How does a small helical protein grip a surface that mixes greasy, aromatic and charged side chains? It must cover the nonpolar groups while leaving the polar ones with water or a suitable partner. The target here, an Arm DNA-binding domain-containing protein from Muribaculaceae, presents such a mixture across its strands and loops.

Target sequence: MDICTKVALRQRLLESGKITLYFDYYPPIRNPKTNKMQRHEYLGIYLYGNPTNKVQRDFNQAMLEKGELLRCRRQEQVINWKNSVNLPPG

Starting binder, an 82-residue minibinder: GMSEEEILSELQEINEESQKLAKAIRESEAFRELKRIVENGEYNGNLTILGIFSTVTAFLDGIQVFKWQVEDFKEQVEEENQ

Here is the predicted structure of the unmutated complex.
């Protein structure tokens, strides 16, 4: 069994009706240098919760594509942490 | 420098006050009217009205995310002390 933390791109509804994007780490990631557990990472990316026109829908799609690129980068970083405990971060 | 426990304590105090402010803004007659005007398109191209509503909404959204981040930080500090 070759378990590695998965990085999921998730959405959370705000009271305004907007949506904020965040990463969910499952299982929570432990940074080997700081020994801190991290479960969520908020990206500062927001979506229209109920897009009413093409501009808003296209914006949401672009932001989701950006979030997925960031997820892939984070997923690679997490894999590298598991495989290379002695490499410095960054 | 401050310890993480001291930082957490101050962030929790800030969060309590920001939640009170957010509640006051959401319950205000002025904000409710701004929201109605903007959502119904009744601002007649007044970019200042649209800008105020947009800015205040972003502020409230940030306060909500801040609350969740403080909760996450609290868990990190508590796990570190085990």
């Amino acid at each position: 069994m070759d378990i590695c933390t998965k990085v999921a791109l998730r959405q959370r509804l705000l009271e305004s009706g907007k949506i904020t994007l965040y990463f969910d780490y499952y299982p929570p990631i432990r940074n080997p240098k700081t020994n801190k557990m991290q479960r969520h990472e908020y990206l500062g990316i927001y979506l229209y919760g109920n897009p009413t026109n093409k501009v808003q829908r296209d914006f949401n799609q672009a932001m989701l594509e950006k979030g997925e690129l960031l997820r892939c980068r984070r997923q690679e970083q997490v894999i590298n942490w598991k495989n290379s405990v002695n490499l410095p971060p960054g | 420098g401050m310890s993480e426990e001291e930082i957490l304590s101050e962030l929790q105090e800030i969060n309590e006050e920001s939640q009170k402010l957010a509640k006051a803004i959401r319950e205000s007659e002025a904000f409710r009217e701004l929201k109605r005007i903007v959502e119904n398109g009744e601002y007649n191209g007044n970019l200042t009205i649209l800008g105020i509503f947009s800015t205040v909404t972003a502020f409230l959204d940030g306060i909500q995310v801040f609350k969740w981040q403080v909760e996450d930080f609290k868990e990190q500090v508590e796990e570190e002390n085990q």

Every structure and binding outcome here is a computed estimate, and none has been measured.

The binder's third helix initially lies along target Leu14, Tyr42, His40 and Met37, while its first helix reaches target Glu15 and Lys36. Each round mutates the template, meaning the best binder so far, and is judged against it.

Problem: Give a verdict on E4D: is predicted binding tighter, looser or the same?

Solution: Tighter. In helix 1, binder Glu4 forms a salt bridge with target Lys36, and Asp4 keeps it with one methylene fewer. A shorter acid may lose less freedom on pairing, though the contacts themselves do not explain the gain. E4D enters the template.

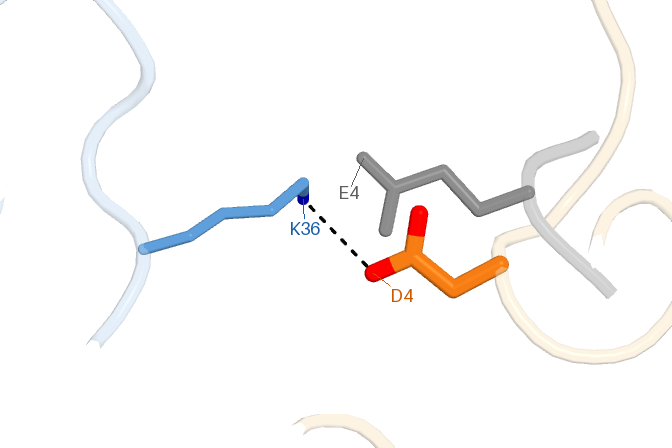
E4D beside target Lys36, with the old side chain gray, the new one orange and target residues blue. In every panel, a dashed line is a polar contact in that particular model; some don't hold up in repeat predictions, and the text doesn't count them.

Problem: What are Q64N, E79Q and E80K together likely to do to binding?

Solution: Likely diminish it greatly, and the variant cannot be placed reliably. Binder Gln64 rests on target Leu14 and Glu15 and hydrogen-bonds to the latter's backbone, which asparagine may be too short to reach. Binder Glu79 and Glu80 only graze target Met37 and Lys36, but replacing them makes this end of helix 3 more positive near a lysine. Either effect could matter, and the template stays.

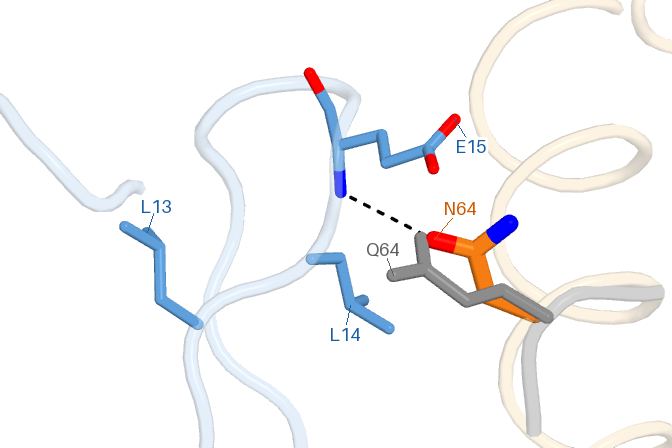
Q64N with target Leu13, Leu14 and Glu15.

Problem: Does R26S strengthen the binder's predicted hold on the target?

Solution: No, it stays roughly where it was. Binder Arg26 in helix 1 lies against target Glu15 and forms a salt bridge, whereas serine makes no lasting contact. That pairing apparently adds little, perhaps because water competes for both charges. The template keeps arginine.

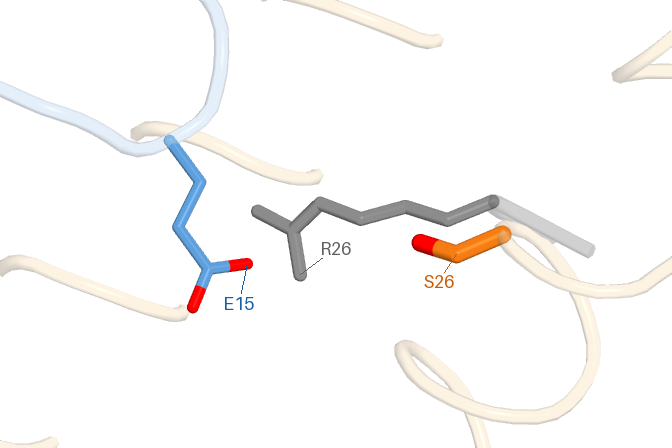
R26S near target Glu15.

Problem: Is a variant with D61M, D72L and E79Q expected to hold on as well as before?

Solution: No, far less well, with no dependable bound position. Binder Asp61 touches target Leu14 and hydrogen-bonds to Ser16, while binder Asp72 hydrogen-bonds to target His40. Methionine and leucine cannot reproduce those polar links, a plausible cause, although the change beside target Met37 may contribute. None is kept.

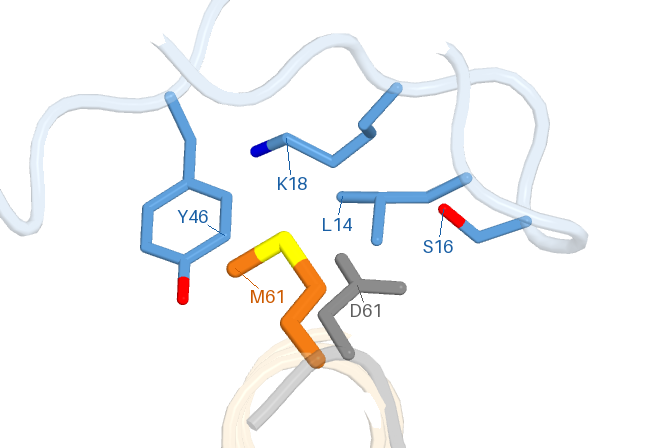
D61M laid onto the template's pose, with target Leu14, Ser16, Lys18 and Tyr46.

Problem: Relative to the template, is the D61M, Q69L, Q76E variant a tighter or looser binder in the prediction?

Solution: Much looser, and its placement is uncertain. The binder again gives up the acid that bonds to target Ser16. It also replaces the glutamines lying on target Tyr42 and Met37 with a branched hydrocarbon and an acid. D61M recurs from the previous round, making it a suspect without isolating it. The template stands.

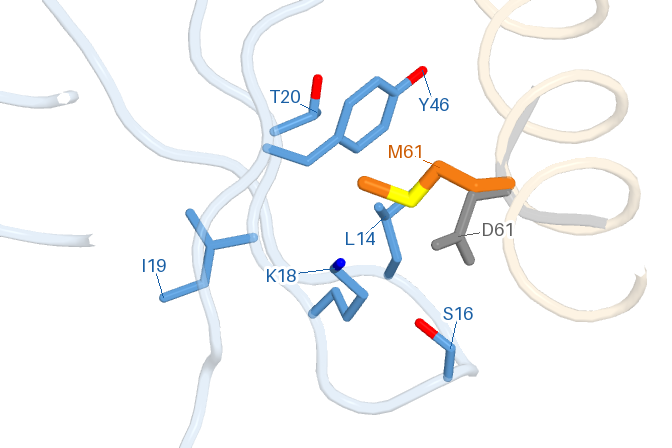
D61M overlaid on the template's pose, near target Leu14, Ser16, Lys18 and Thr20.

Problem: For R32Q, Q64E and E79M, what is the computed verdict: tighter, looser or the same?

Solution: Tighter. Binder position 32, in helix 2, has no regular target contact before or after. Glu64 preserves glutamine's reach, packing and backbone hydrogen bond, despite sitting near the like charge of target Glu15. Met79 settles against target Met37, a good nonpolar match where glutamate only brushed it.

Nearby, binder Glu75 and Glu80 gain salt bridges to target Arg39 and Arg30, and binder Gln76 meets target Lys36. This end of the helix seems better seated, though no single mutation can claim the credit. All three join the template.

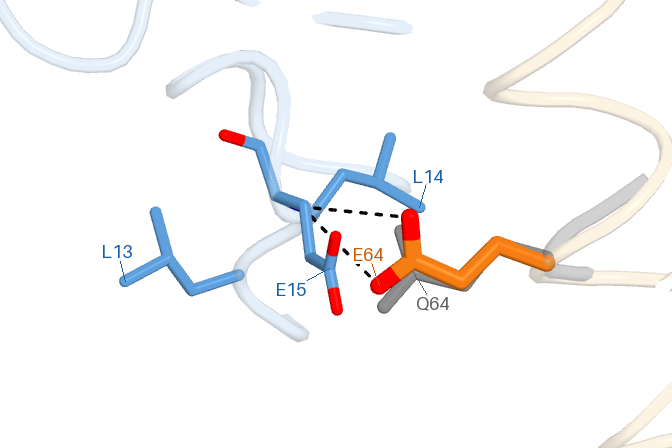
Q64E alongside target Leu13, Leu14 and Glu15.

Problem: What is the likely effect on binding of G51A, V56I and Q69M?

Solution: Likely almost nothing. Binder positions 51 and 56 in helix 3 stay clear of the target. Met69 lies on target Tyr42 as glutamine does, suggesting that either long, flexible chain suits the ring. The bridge from binder Glu75 to target Arg39 disappears without an evident net cost. The template is unchanged.

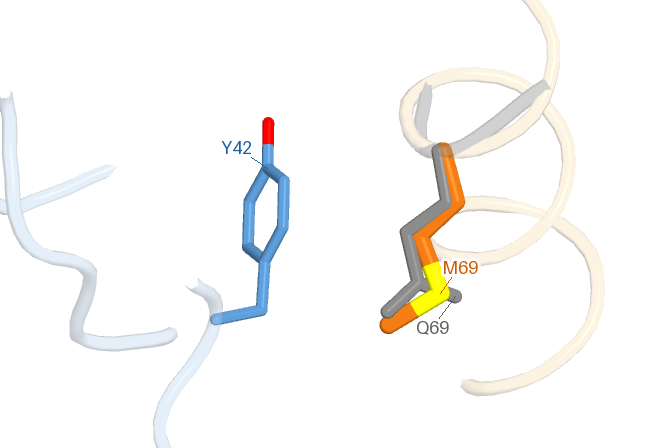
Q69M against target Tyr42.

Problem: Are N40S, G51A and Q69M predicted to strengthen the binder's grip?

Solution: No, it remains about the same. Binder position 40 in helix 2, like 51, makes no sustained target contact, and Met69 again takes glutamine's place on target Tyr42. Alanine generally favors a helix more than glycine does, but no benefit shows here. These mutations are not adopted.

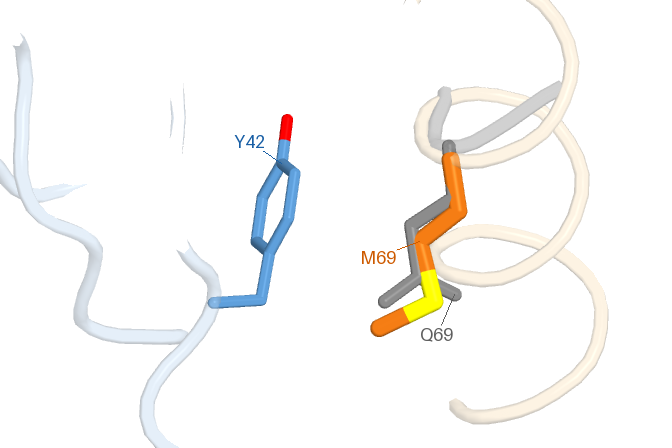
Q69M next to the ring of target Tyr42.

Problem: With D61E, D72T and E80H, does the modelled binder still hold on as well?

Solution: No, it does far worse and finds no convincing arrangement. In this template, binder Asp61 pairs with target Lys18 as well as Ser16, and a longer acid may misplace the charge. Thr72 removes the carboxylate at target His40. His80 removes the one that bridges to target Arg30, at a position that also bonds to the Met37 backbone. With several polar links disturbed, the cause is unresolved, and the template remains.

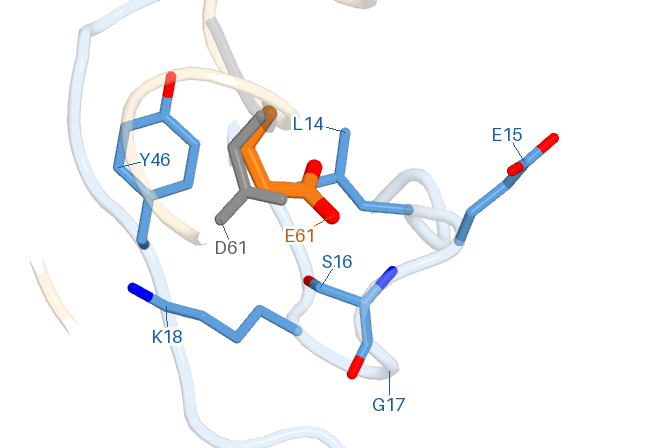
D61E superimposed on the template's pose, with target Leu14, Ser16, Lys18 and Tyr46.

Problem: Compared with the template, is the G51A, Q69M, M79Y variant expected to be tighter or looser?

Solution: Tighter. Binder Ala51 remains off the interface, and Met69 keeps the contact with target Tyr42. Tyr79 replaces methionine against target Met37, offering an aromatic face of the kind that methionine sulfur often favors. Binder Glu75 now also touches Met37, and binder Gln76 hydrogen-bonds to its backbone.

Earlier variants containing G51A and Q69M changed little, which points toward tyrosine, although M79Y is not tested alone. All three are carried forward.

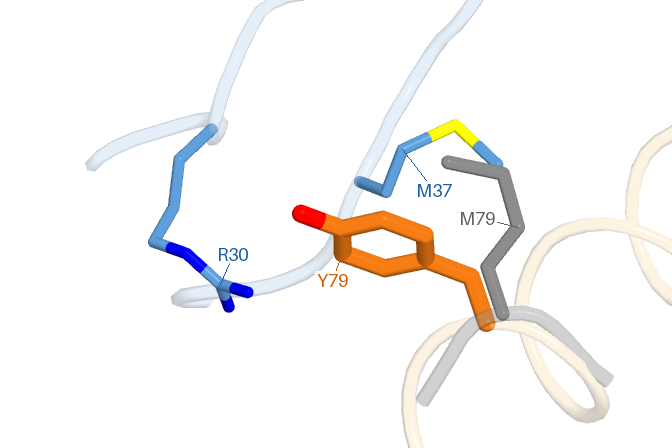
M79Y with target Arg30 and Met37.

Problem: Judge E64Y, M69L and E80Q: is computed binding tighter, looser or the same?

Solution: Far looser, with no trustworthy docking. Tyrosine puts a bulky ring where binder Glu64 bonds to the target Glu15 backbone, and leucine presents a shorter, branched shape to target Tyr42. Gln80 cannot maintain a salt bridge to target Arg30. Any of these might be responsible, and the template is retained.

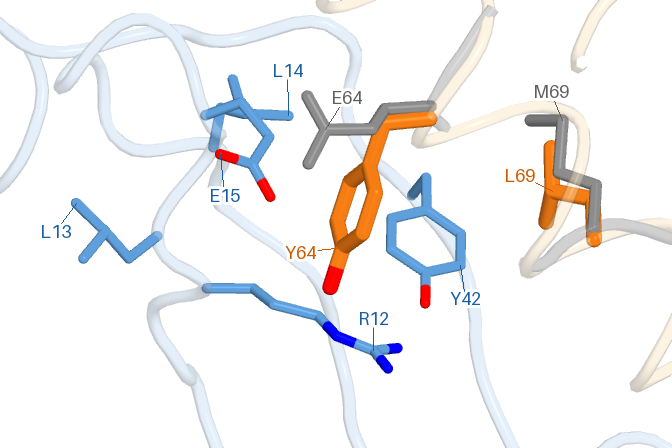
E64Y and M69L placed on the template's pose, with target Leu14, Glu15 and Tyr42.

Problem: How are E64R, E75Q and Y79F likely to affect binding?

Solution: They likely diminish it sharply, leaving the binder's position in doubt. Arg64 might seem a natural partner for target Glu15, but the existing hydrogen bond goes to that residue's backbone, and arginine differs in both reach and bonding. Gln75 gives up the charge paired with target Arg39, while Phe79 drops the hydroxyl from the ring on target Met37. Their separate effects are unknown, and none is adopted.

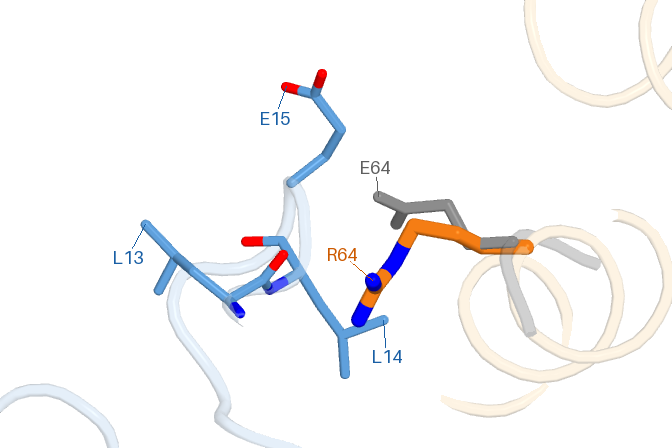
E64R set onto the template's pose, beside target Leu13, Leu14 and Glu15.

Problem: Do D72H, E75N and E80L make the predicted hold stronger?

Solution: No, much weaker, and no reliable complex emerges. These mutations strip helix 3 of the acids facing target His40, Arg39 and Arg30. The result is consistent with this basic patch needing negative partners, though it cannot rank them. The template keeps its acids.

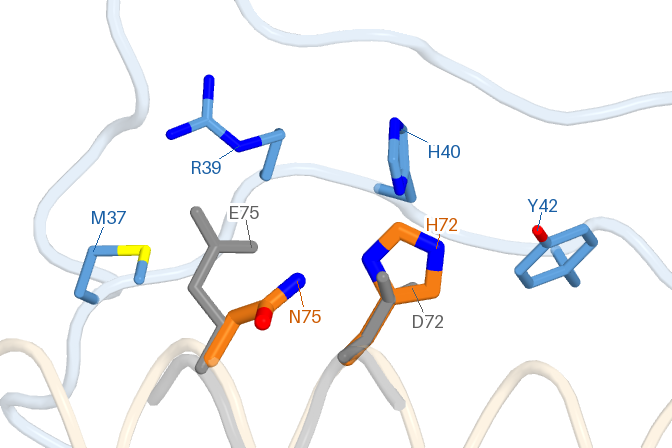
D72H and E75N laid over the template's pose, with target Met37, Arg39, His40 and Tyr42.

Problem: Is the V65A variant predicted to hold onto the target as well as before?

Solution: No, far less well, and it loses any well-defined placement. Binder Val65 nestles against target Tyr42 and Tyr46. Alanine lacks its two methyl branches and probably leaves a gap beside those rings. Because this mutation comes alone, it shows how much the prediction depends on one small side chain. Valine stays.

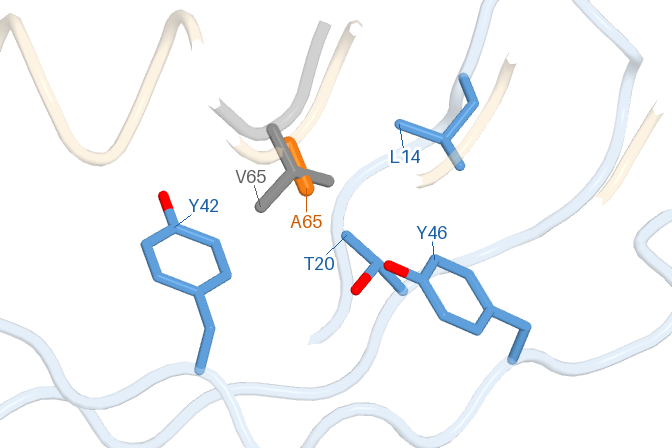
V65A among target Leu14, Thr20, Tyr42 and Tyr46.

Problem: Against the template, is Q76F modelled as a tighter or looser binder?

Solution: Looser. Binder Gln76 lies on target Lys36 and hydrogen-bonds to the Met37 backbone. Phenylalanine touches both residues but cannot form that bond. Binder Glu75 also loses its packing on target Met37 and Arg39, and binder Glu80 its packing on Lys36, so the ring may unsettle its neighbors. Glutamine is retained.

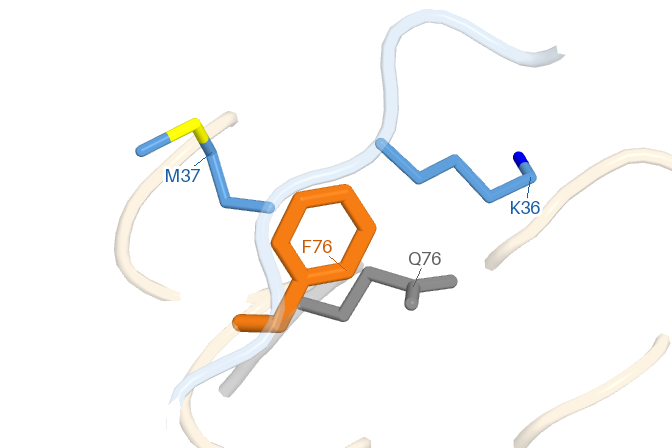
Q76F beside target Lys36 and Met37.

Problem: What is the predicted verdict on R26T, E64F and M69K: tighter, looser or the same?

Solution: Much looser, without a credible bound arrangement. Binder Arg26 touches target Glu15, but its earlier replacement mattered little, so suspicion falls more on the other two. Phe64 has no side-chain group to bond with the Glu15 backbone, and Lys69 brings a charge to the packing against target Tyr42. The template is left as it is.

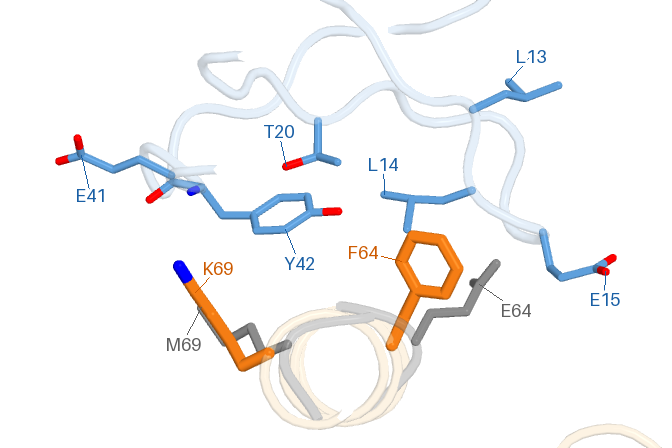
E64F and M69K overlaid on the template's pose, with target Leu14, Glu15 and Tyr42.

Problem: What is D72S likely to do to binding?

Solution: Likely diminish it greatly. Binder Ser72 still touches and hydrogen-bonds to target His40, so that contact alone does not explain the drop. Farther along, binder Glu75 loses packing on target Met37 and Arg39, and binder Gln76 on Lys36, although binder Asp61 gains a bridge to target Lys18. Aspartate's charge or shape may help seat the helix in a way that a hydroxyl cannot. Asp72 stays.

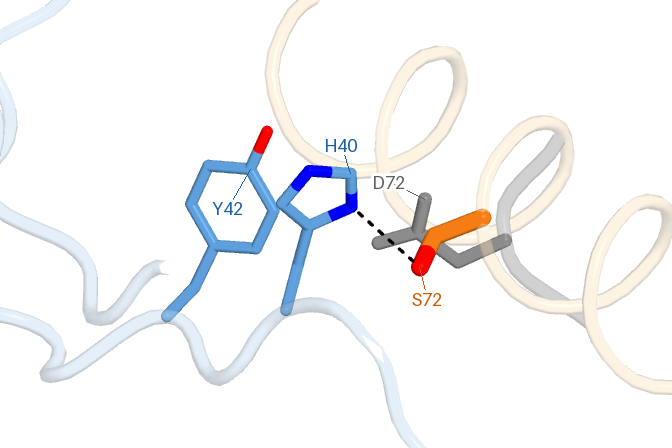
D72S with target His40 and Tyr42.

Problem: Do V65H, W68H and E75W strengthen the computed hold on the target?

Solution: No, they weaken it greatly. Binder His65 keeps target Tyr42 but loses Tyr46. His68 retains only target Arg12, whereas tryptophan also covers Leu14 and Tyr42, and binder Met69 comes off Tyr42 too. Trp75 spreads over target Pro28, Met37, Gln38 and Arg39 but forfeits the salt bridge, while binder Asp61 gains one with target Lys18. The new contacts seem unable to offset poorer central packing, though the mutations cannot be separated. The template stands.

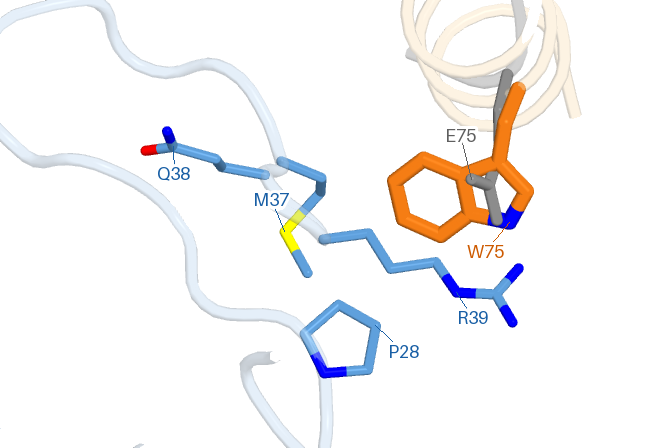
E75W with target Pro28, Met37, Gln38 and Arg39.

The best design overall carries E4D, R32Q, G51A, Q64E, Q69M and E79Y relative to the start. It is predicted to bind far better than the starting binder, with a confidently modelled interface.

Its sequence: GMSDEEILSELQEINEESQKLAKAIRESEAFQELKRIVENGEYNGNLTILAIFSTVTAFLDGIEVFKWMVEDFKEQVEYENQ

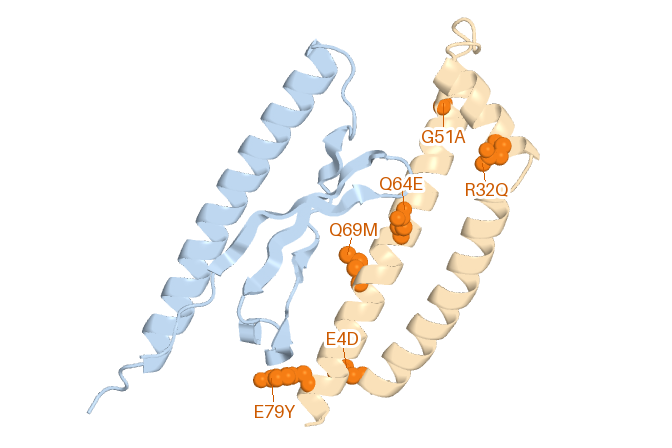
The whole final complex, with the target pale blue, the binder pale orange and side chains that differ from the start as orange spheres.

For this target, the predictions favor a helix with a snug nonpolar center and well-placed polar groups on either side. Binder Val65 fills the space by target Tyr42 and Tyr46, Trp68 spans target Arg12, Leu14 and Tyr42, and either methionine or glutamine serves at 69. Toward the target's Glu15–Ser16 loop, the favored designs keep Asp61 and a glutamate or glutamine at 64 that reaches the backbone.

At the other end, they favor binder Asp72 at target His40, Gln76 bonding to the Met37 backbone, Tyr79 on the Met37 side chain, and glutamates at 75 and 80 facing Arg39 and Arg30. In helix 1, aspartate is preferred to glutamate opposite target Lys36, while Arg26 appears dispensable.

The clearest things to avoid, each tested alone, are shrinking Val65 to alanine, trading Asp72 for serine and putting phenylalanine at 76. Combined mutations also caution against removing several acids or placing bulky residues at 64, though they leave the individual causes uncertain.